The target is a bacteriocin immunity protein from Thaumasiovibrio subtropicus, and the sequence used here may be just one domain of it. The site is a patch of helices and neighbouring loops, and the binder is a nanobody.

Target sequence: TNMYDYLYEYTESEFLEAMRLLMVPGVSEQIGLTDYEFEKLSDHMTALIVRDVQHPLDIGLMYSTEHPHLNSSPEKLITEIKRHCEAERIPCFRKS

Starting nanobody: EVQLVESGGGLVQAGGSLRLSCVASGITIGNHVMAWYRQPPGNERDWVATIGLGILNYADSVKGRFTVSRDNAKNTLYLQMNSLEPEDTATYYCWDLRNNIWGQGTLVTVSS

Co-folded model of the target and the binder:
């Protein structure tokens, strides 16, 4: 597969592409993604975020309904990941 | 600019084979999620196949007959179409999810 093991192996655009599949209504259906494949991708990307970003919201960065300013779109999520990683000096997206 | 250009369409007898190509320029398609769609005459565009992010999926109507593949050295996506049926007659398009770009299409006509 072409799924990477670590967050820092993704460029921002690669990560955005994957998050659009998971977060934008209709995109996964448009490309014929099965429920099983969606679940596997979701689990993989969530694990990367939790393990590699170490954000104080933990799994809530992805799923909390109380933080729409951080997670209501793929772009907002990526912006917060970058902000947090920079602030904590954690490796983040690979330069393209 | 980013472009996708399909080729390889044509007239073929039922039971025959064709290989479609989708050449990308302005980007390197490496690991992009990409898909083939087809639009039969007078009908809506239908999903055919997807490759990328560990996905390799086909519409039920083409499973076992069509194969999507990618040659990164040539920056090209392929659709190998075997055991063609008249119902496969359509304009075939490639699509790149990352850039939301479609090609212009290539016509496949399958005669009985």
């Amino acid at each position: 597969t072409n799924m990477y093991d670590y967050l820092y192996e993704y460029t921002e655009s690669e990560f955005l592409e994957a998050m659009r599949l998971l977060m934008v209504p209709g995109v996964s259906e448009q490309i014929g993604l099965t429920d099983y494949e969606f679940e596997k991708l979701s689990d993989h990307m969530t694990a990367l975020i939790v393990r590699d970003v170490q954000h104080p919201l933990d799994i809530g960065l992805m799923y909390s309904t109380e933080h729409p300013h951080l997670n209501s779109s793929p772009e907002k999520l990526i912006t917060e990941i970058k902000r947090h990683c920079e602030a904590e000096r954690i490796p983040c997206f690979r330069k393209s | 600019e980013v472009q996708l250009v399909e080729s390889g369409g044509g007239l073929v007898q039922a039971g025959g084979s064709l290989r479609l190509s989708c050449v990308a320029s302005g980007i390197t398609i490496g690991n992009h999620v990409m898909a083939w769609y087809r639009q039969p005459p007078g009908n809506e565009r239908d999903w055919v196949a997807t490759i990328g992010l560990g996905i390799l999926n086909y519409a039920d109507s083409v499973k076992g007959r069509f194969t999507v593949s990618r040659d990164n050295a040539k920056n090209t996506l392929y659709l190998q179409m075997n055991s063609l049926e008249p119902e496969d007659t359509a304009t075939y398009y490639c699509w790149d999810l990352r850039n939301n770009i479609w090609g212009q299409g290539t016509l496949v006509t399958v005669s009985s």

All structures and binding changes here are computed predictions, not laboratory observations. Numbering runs sequentially along each chain, with no antibody scheme. Each trial makes substitutions in the template, the best nanobody so far, and is compared with it. Substituted residues are always the binder's, and the residues they contact are the target's.

Trial 1 substitutes L to N at position 53 in CDR2, plus L to Y at position 97 and R to L at position 98 in CDR3. L53 rests on A18, L97 on E17 and L21, and R98 lies against S13 and E14 while forming a salt bridge with E17. Which is predicted to bind more strongly, variant or template?

Result: The template is predicted to bind far more strongly. The variant finds no reliable pose, and the loss cannot be assigned to any one substitution.

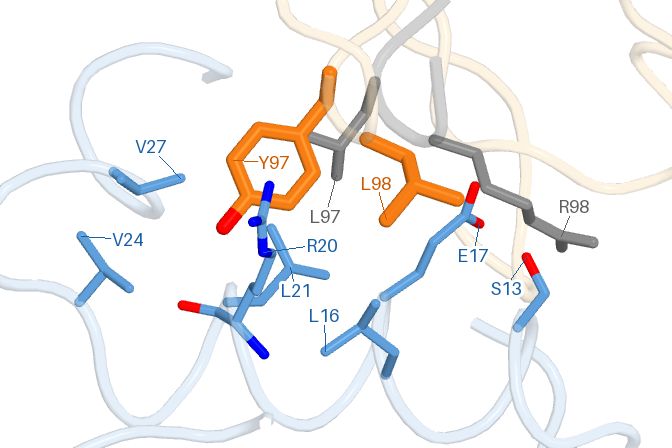
L to Y at position 97 and R to L at position 98 near target E17, R20 and L21, with old side chains gray, new ones orange and target residues blue. The close-ups each come from a single predicted structure, whose polar contacts are dashed; a bond that most other predictions lack is treated as absent in the text.

Trial 2 substitutes H to K at position 32 in CDR1, L to W at position 53 and R to Y at position 98. H32 only grazes E17, L53 touches A18, and R98 pairs with E17. Is this expected to strengthen binding?

Result: No, it is predicted to weaken it. With no dependable placement for the variant, contacts offer no explanation.

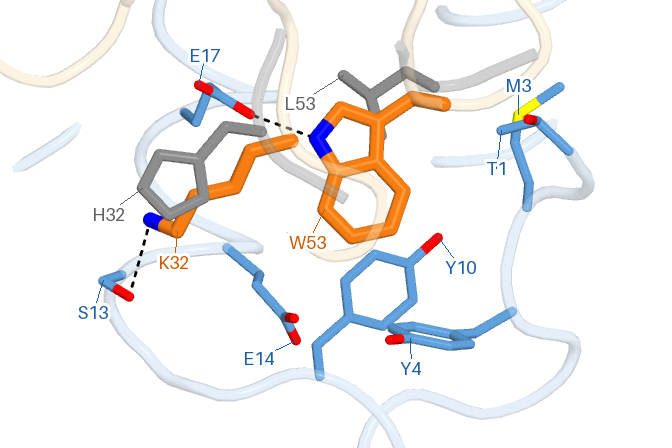
L to W at position 53 and H to K at position 32, with target Y4, Y10, E14 and E17.

Trial 3 substitutes G to D at position 54 and N to T at position 57, both in CDR2. G54 brushes T1 and N2, while N57 hydrogen-bonds to E37 and the backbone of target G32. Variant and template are predicted to bind about equally: true or false?

Result: False; predicted binding is far worse, and the pose is uncertain. T is too short to copy every bond N makes, but that need not be the cause.

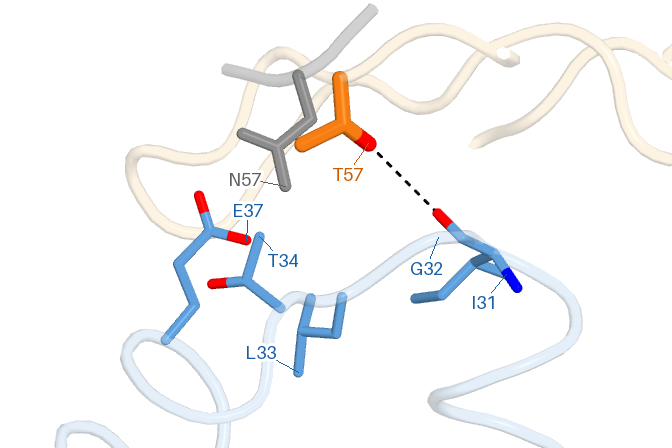
N to T at position 57, near target G32, L33 and E37.

Trial 4 substitutes T to L at position 50, L to I at position 53 and G to L at position 54. T50 lies against target I31 and hydrogen-bonds to its backbone, L53 meets A18, and G54 skims T1 and N2. Is the variant or the template expected to bind better?

Result: The template's predicted binding is much stronger, and the variant has no clear pose. L lacks the hydroxyl of T50, which is one possible cost.

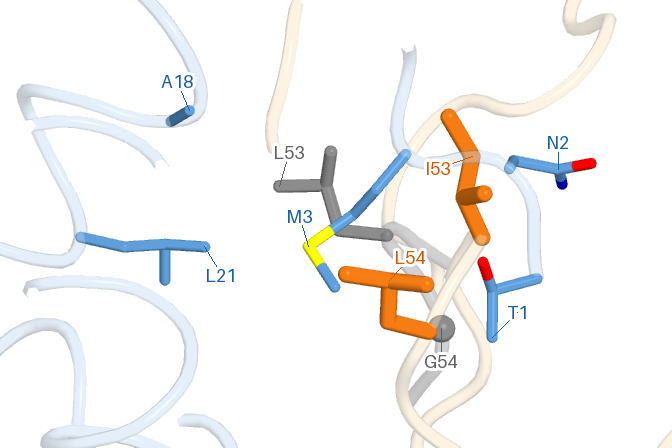
L to I at position 53 and G to L at position 54, laid onto the template's pose near target N2, M3, A18 and L21.

Trial 5 substitutes V to A at position 33 in CDR1. V33 presses against E17 and hydrogen-bonds to it through the binder's backbone. Is predicted binding likely to improve?

Result: No, a large loss is predicted, with no settled pose. A keeps the backbone group, so the missing methyl groups probably matter, either for packing or for holding the loop in shape.

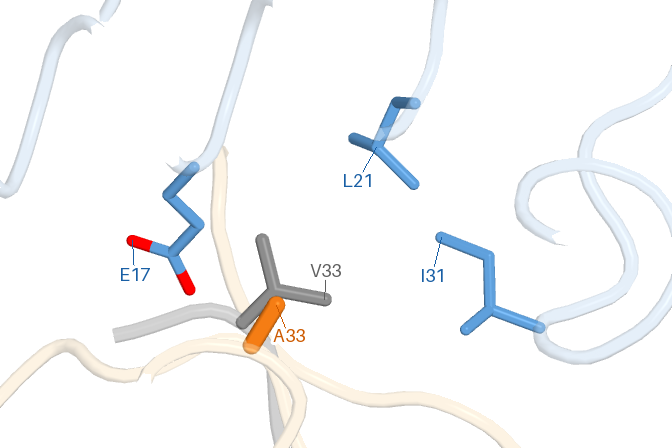
V to A at position 33, beside target E17, L21 and I31.

Trial 6 substitutes N to D at position 31 in CDR1. N31 touches N2 and hydrogen-bonds to Y4 and E14. Modelled binding stays about the same: true or false?

Result: False; the variant is computed to bind far worse and cannot be placed reliably. D has nearly the same shape as N, but replaces a hydrogen-bond donor with a negative charge that E14 probably repels.

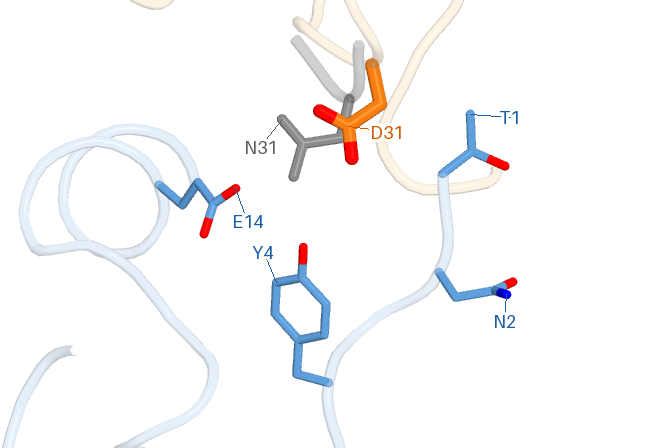
N to D at position 31, near target N2, Y4 and E14.

Trial 7 substitutes L to M at position 53, which contacts A18, and R to D at position 98, which forms the salt bridge with E17. How does the variant rank against the template?

Result: Its predicted binding is far weaker, and its pose is unresolved. An acid facing E14 and E17 is a plausible cause, though it is not tested alone.

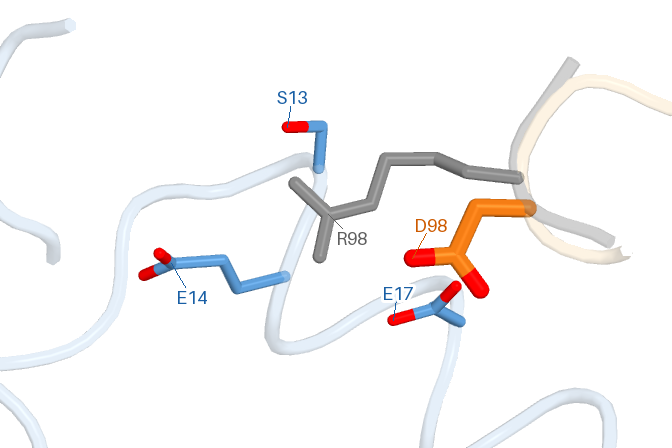
R to D at position 98, laid onto the template's pose beside target S13, E14 and E17.

Trial 8 substitutes H to G at position 32, L to F at position 53 and N to T at position 57. H32 hardly reaches E17, L53 sits on A18, and N57 bonds to E37 and the backbone of target G32. Is this expected to strengthen binding?

Result: Yes, the prediction is stronger binding, and this variant becomes the template. F53 spreads across Y10, E17, A18 and L41, and binder G32 still grazes E17. T57 keeps the backbone bond but loses E37, while binder N31 trades its bonds to Y4 and E14 for one to the backbone of N2. The ring's broader packing may explain the gain, but the substitutions are not separated.

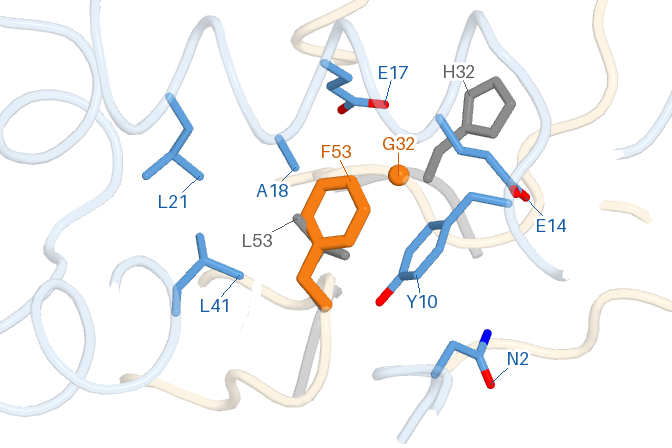
L to F at position 53 and H to G at position 32, with target Y10, E17, A18 and L41.

Trial 9 substitutes I to F at position 55 in CDR2, where I55 lies against L33 and E37. The variant is computed to bind about as well as the template: true or false?

Result: True, predicted binding is about equal, and the template stays. F55 adds contact with L41 while F53 loses Y10, so the gain and loss may cancel.

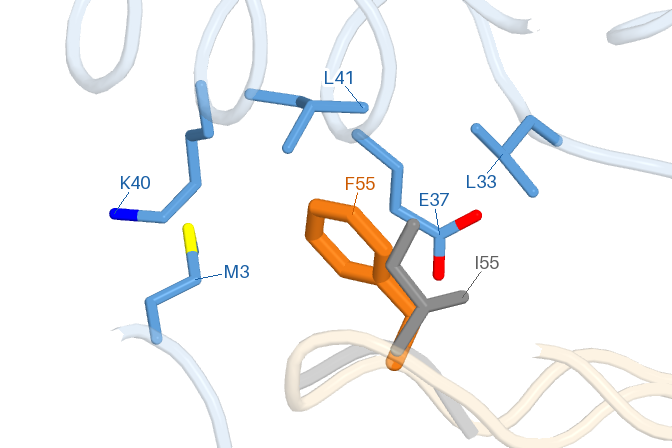
I to F at position 55, near target L33, E37 and L41.

Trial 10 substitutes T to L at position 50 and R to K at position 98. T50 bonds to the backbone of target I31, and R98 bonds to S13 and pairs with E17. Which is predicted to bind more strongly, variant or template?

Result: The template's modelled binding is far stronger, and the variant lacks a trustworthy pose. K preserves the positive charge, and L at position 50 also appears in trial 4, so suspicion falls on the lost hydroxyl or the added bulk there.

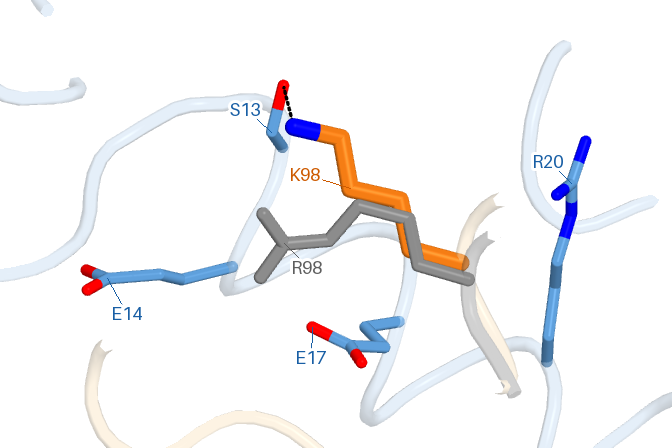
R to K at position 98, with target S13, E14, E17 and R20.

Trial 11 substitutes T to P at position 50, G to Y at position 54 and R to T at position 98. T50 holds target I31, G54 brushes T1, N2 and M3, and R98 bonds to S13 and E17. Is stronger binding predicted?

Result: No, it is expected to be far weaker, with no clear pose. P removes the hydroxyl and may distort the binder's strand, though the other substitutions could contribute.

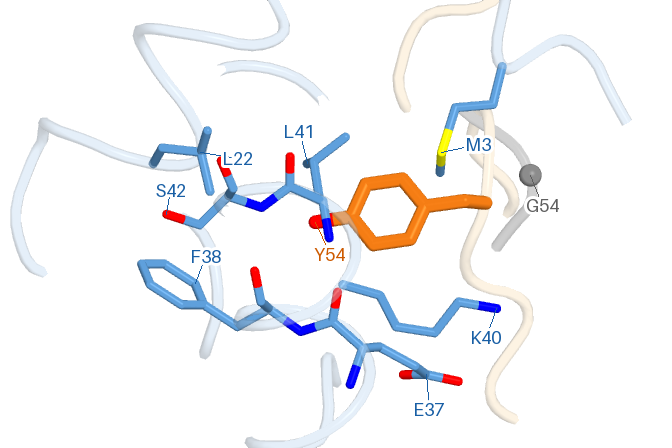
G to Y at position 54, laid onto the template's pose near target M3, E37, F38 and L41.

Trial 12 substitutes N to L at position 31 and F to D at position 53. N31 bonds to the backbone of N2 and touches Y4 and E14, while F53 covers Y10, E17, A18 and L41. The two designs are expected to bind about equally: true or false?

Result: False; modelled binding is far worse, and the placement is uncertain. Losing the amide and putting an acid near E17 could both be costly.

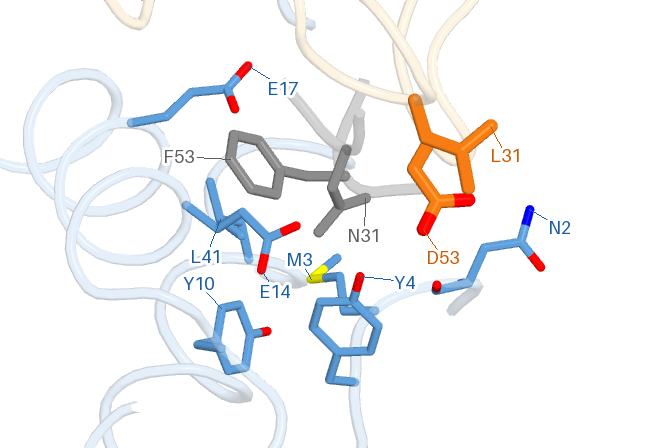
F to D at position 53 and N to L at position 31, among target N2, Y4, Y10, E14 and E17.

Trial 13 substitutes G to E at position 32, which grazes E17, and F to Y at position 53, which contacts Y10, E17, A18 and L41. Which design is predicted to bind better?

Result: The template, by a large predicted margin; the variant has no reliable pose. The new acid may repel E17, or the added hydroxyl may fit poorly.

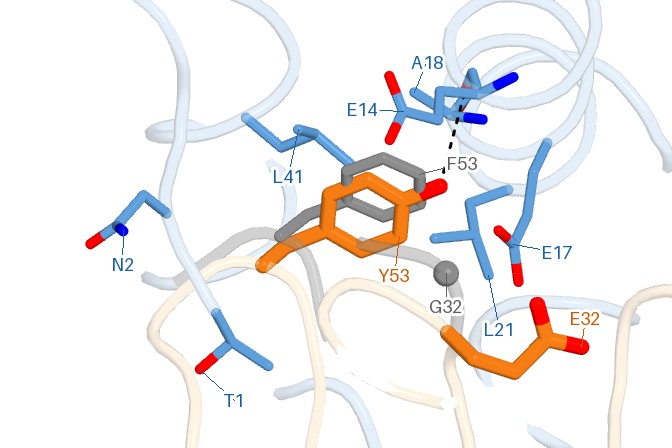
F to Y at position 53 and G to E at position 32, near target E14, E17, A18 and L41.

Trial 14 substitutes F to W at position 53 and R to L at position 98. F53 spans Y10, E17, A18 and L41, and R98 makes its bond to S13 and salt bridge with E17. Is this expected to strengthen binding?

Result: No, the predicted effect is about neutral, so the template stays. W53 lies against M3, Y4, Y10 and E14 and hydrogen-bonds to E17, while L98 rests on S13 and E17. The salt bridge seems dispensable here, perhaps because these contacts compensate.

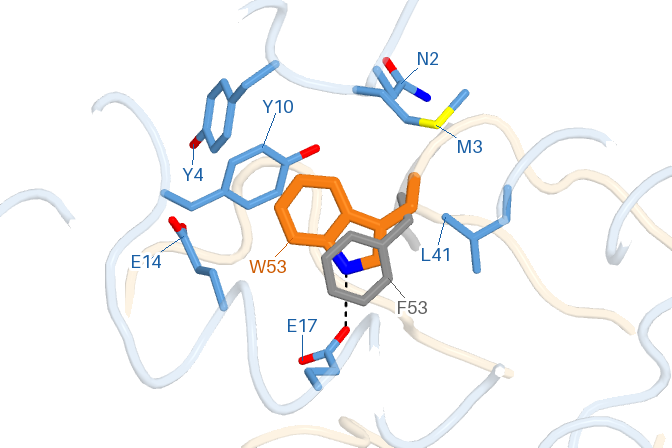
F to W at position 53, with target M3, Y4, Y10, E14 and E17.

Trial 15 substitutes F to L at position 53 and G to S at position 54. F53 reaches from Y10 to L41, and G54 skims T1, N2 and M3. Computed binding is about unchanged: true or false?

Result: False; predicted binding falls sharply, with no settled pose. Returning to L probably gives up the ring's packing, although S may share the blame.

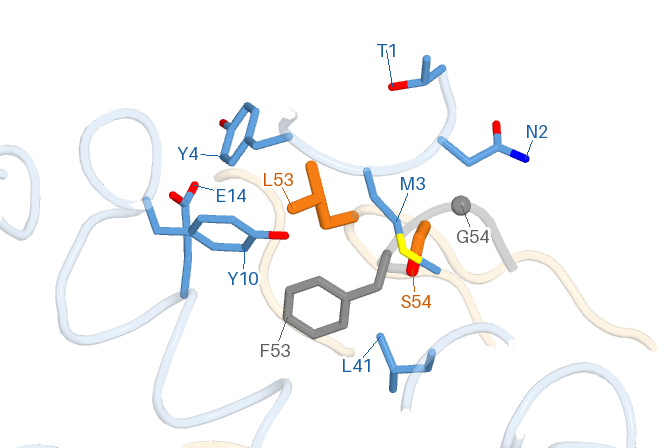
F to L at position 53 and G to S at position 54, near target N2, M3, Y10 and L41.

Trial 16 substitutes N to M at position 31, G to K at position 32 and L to R at position 56 in CDR2. N31 bonds to the backbone of N2, binder G32 grazes E17, and L56 scarcely meets E37. Which is expected to bind more strongly, variant or template?

Result: The template's computed binding is much stronger, and the variant cannot be placed with confidence. Adding positive charges near target acids is not enough, and the lost amide at position 31 may again matter.

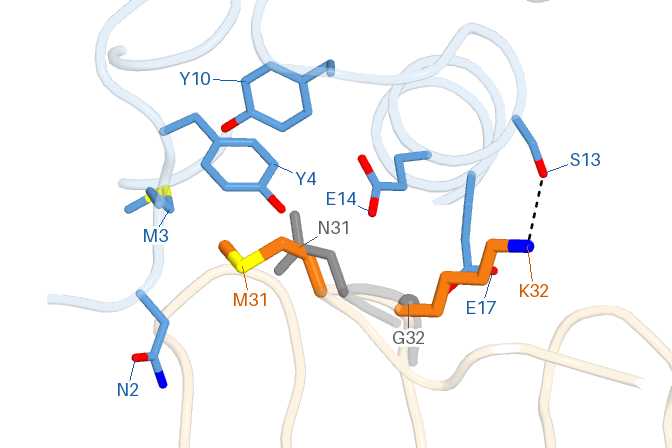
N to M at position 31 and G to K at position 32, with target N2, Y4, E14 and E17.

Trial 17 substitutes G to D at position 54 and L to F at position 97. G54 lightly touches T1, N2 and M3, and L97 rests on E17 and V27. Is modelled binding likely to improve?

Result: Yes, improvement is predicted, and this variant becomes the template. D54 settles against M3, and F97 covers E17, R20, L21 and V27. F53 leaves Y10 and gains M3 and M45. The larger ring at position 97 plausibly fills a mostly hydrophobic patch, but neither substitution is isolated. D54 and T57, which fare badly together in trial 3, now coexist, so their surroundings seem to matter.

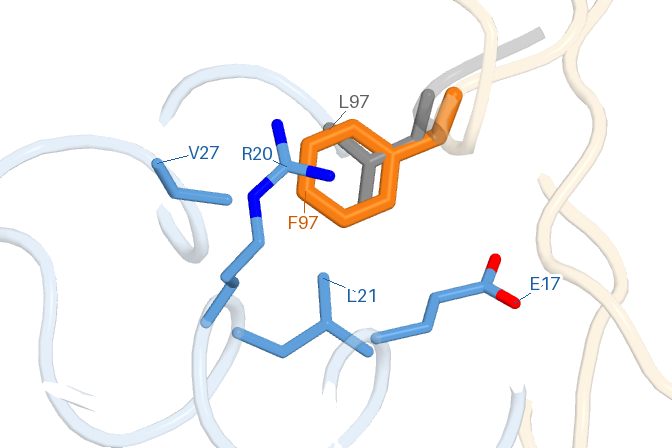
L to F at position 97, against target E17, R20, L21 and V27.

Trial 18 substitutes G to Y at position 52 in CDR2, where G52 has no steady contact with the target. Variant and template are predicted to bind about equally: true or false?

Result: False; the variant is predicted to bind better and becomes the template. Y52 lies against L21 and L41, probably filling hydrophobic space that G leaves empty. F53 shifts from E17 and A18 toward N2 and Y4, and binder V33 regains contact with target I31.

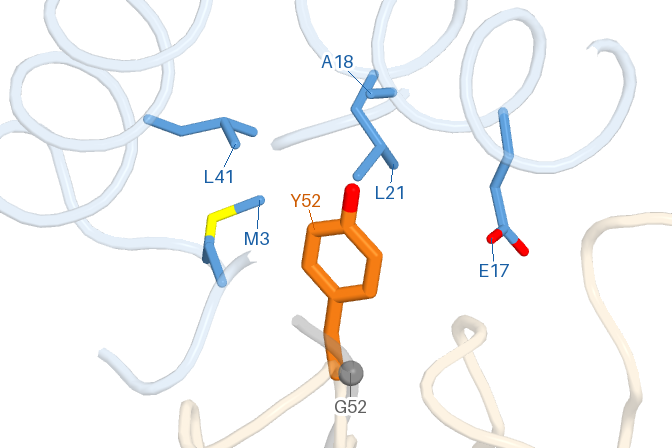
G to Y at position 52, with target A18, L21 and L41.

This template is the best design overall, with a confidently modelled interface and far better predicted binding than the start. It carries H to G at position 32, G to Y at position 52, L to F at position 53, G to D at position 54, N to T at position 57 and L to F at position 97.

Final nanobody: EVQLVESGGGLVQAGGSLRLSCVASGITIGNGVMAWYRQPPGNERDWVATIYFDILTYADSVKGRFTVSRDNAKNTLYLQMNSLEPEDTATYYCWDFRNNIWGQGTLVTVSS

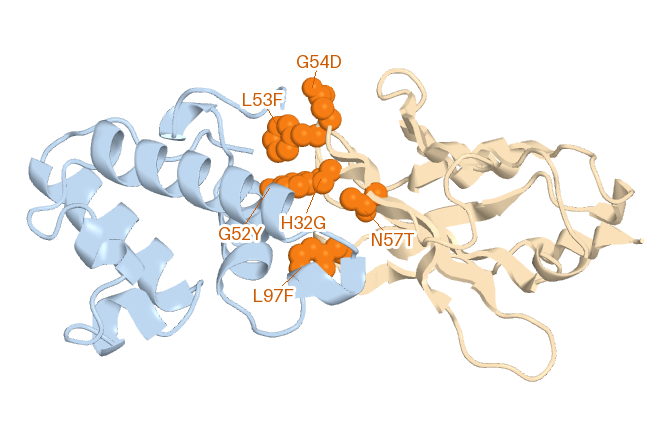
The whole final complex, with the target pale blue, the binder pale orange and side chains that differ from the start as orange spheres.

The predictions favor aromatic side chains over this target's hydrophobic surfaces: binder Y52 on L21 and L41, F97 between E17, R20, L21 and V27, and F53 on N2, M3 and Y4. Only Y52 has its benefit shown alone. Extra bulk at position 55 brings no predicted gain.

They also favor keeping polar partners for the target's backbone. Binder Y37 bonds to the backbone of Q30, W47, T50 and T57 to that of target I31, and D54 to that of N2. Position 50 appears to suit a small side chain with a hydroxyl, and W95 adds packing on target I31.

Near the target's acidic E14 and E17, the predictions favor the neutral amide of binder N31, the small G at position 32 and the branched V33. R98 supplies a salt bridge, though L is tolerated there alongside W53. They argue against shrinking V33 or placing an acid at position 31 and, less certainly, against acids at positions 32, 53 and 98 or replacing T50 with L or P.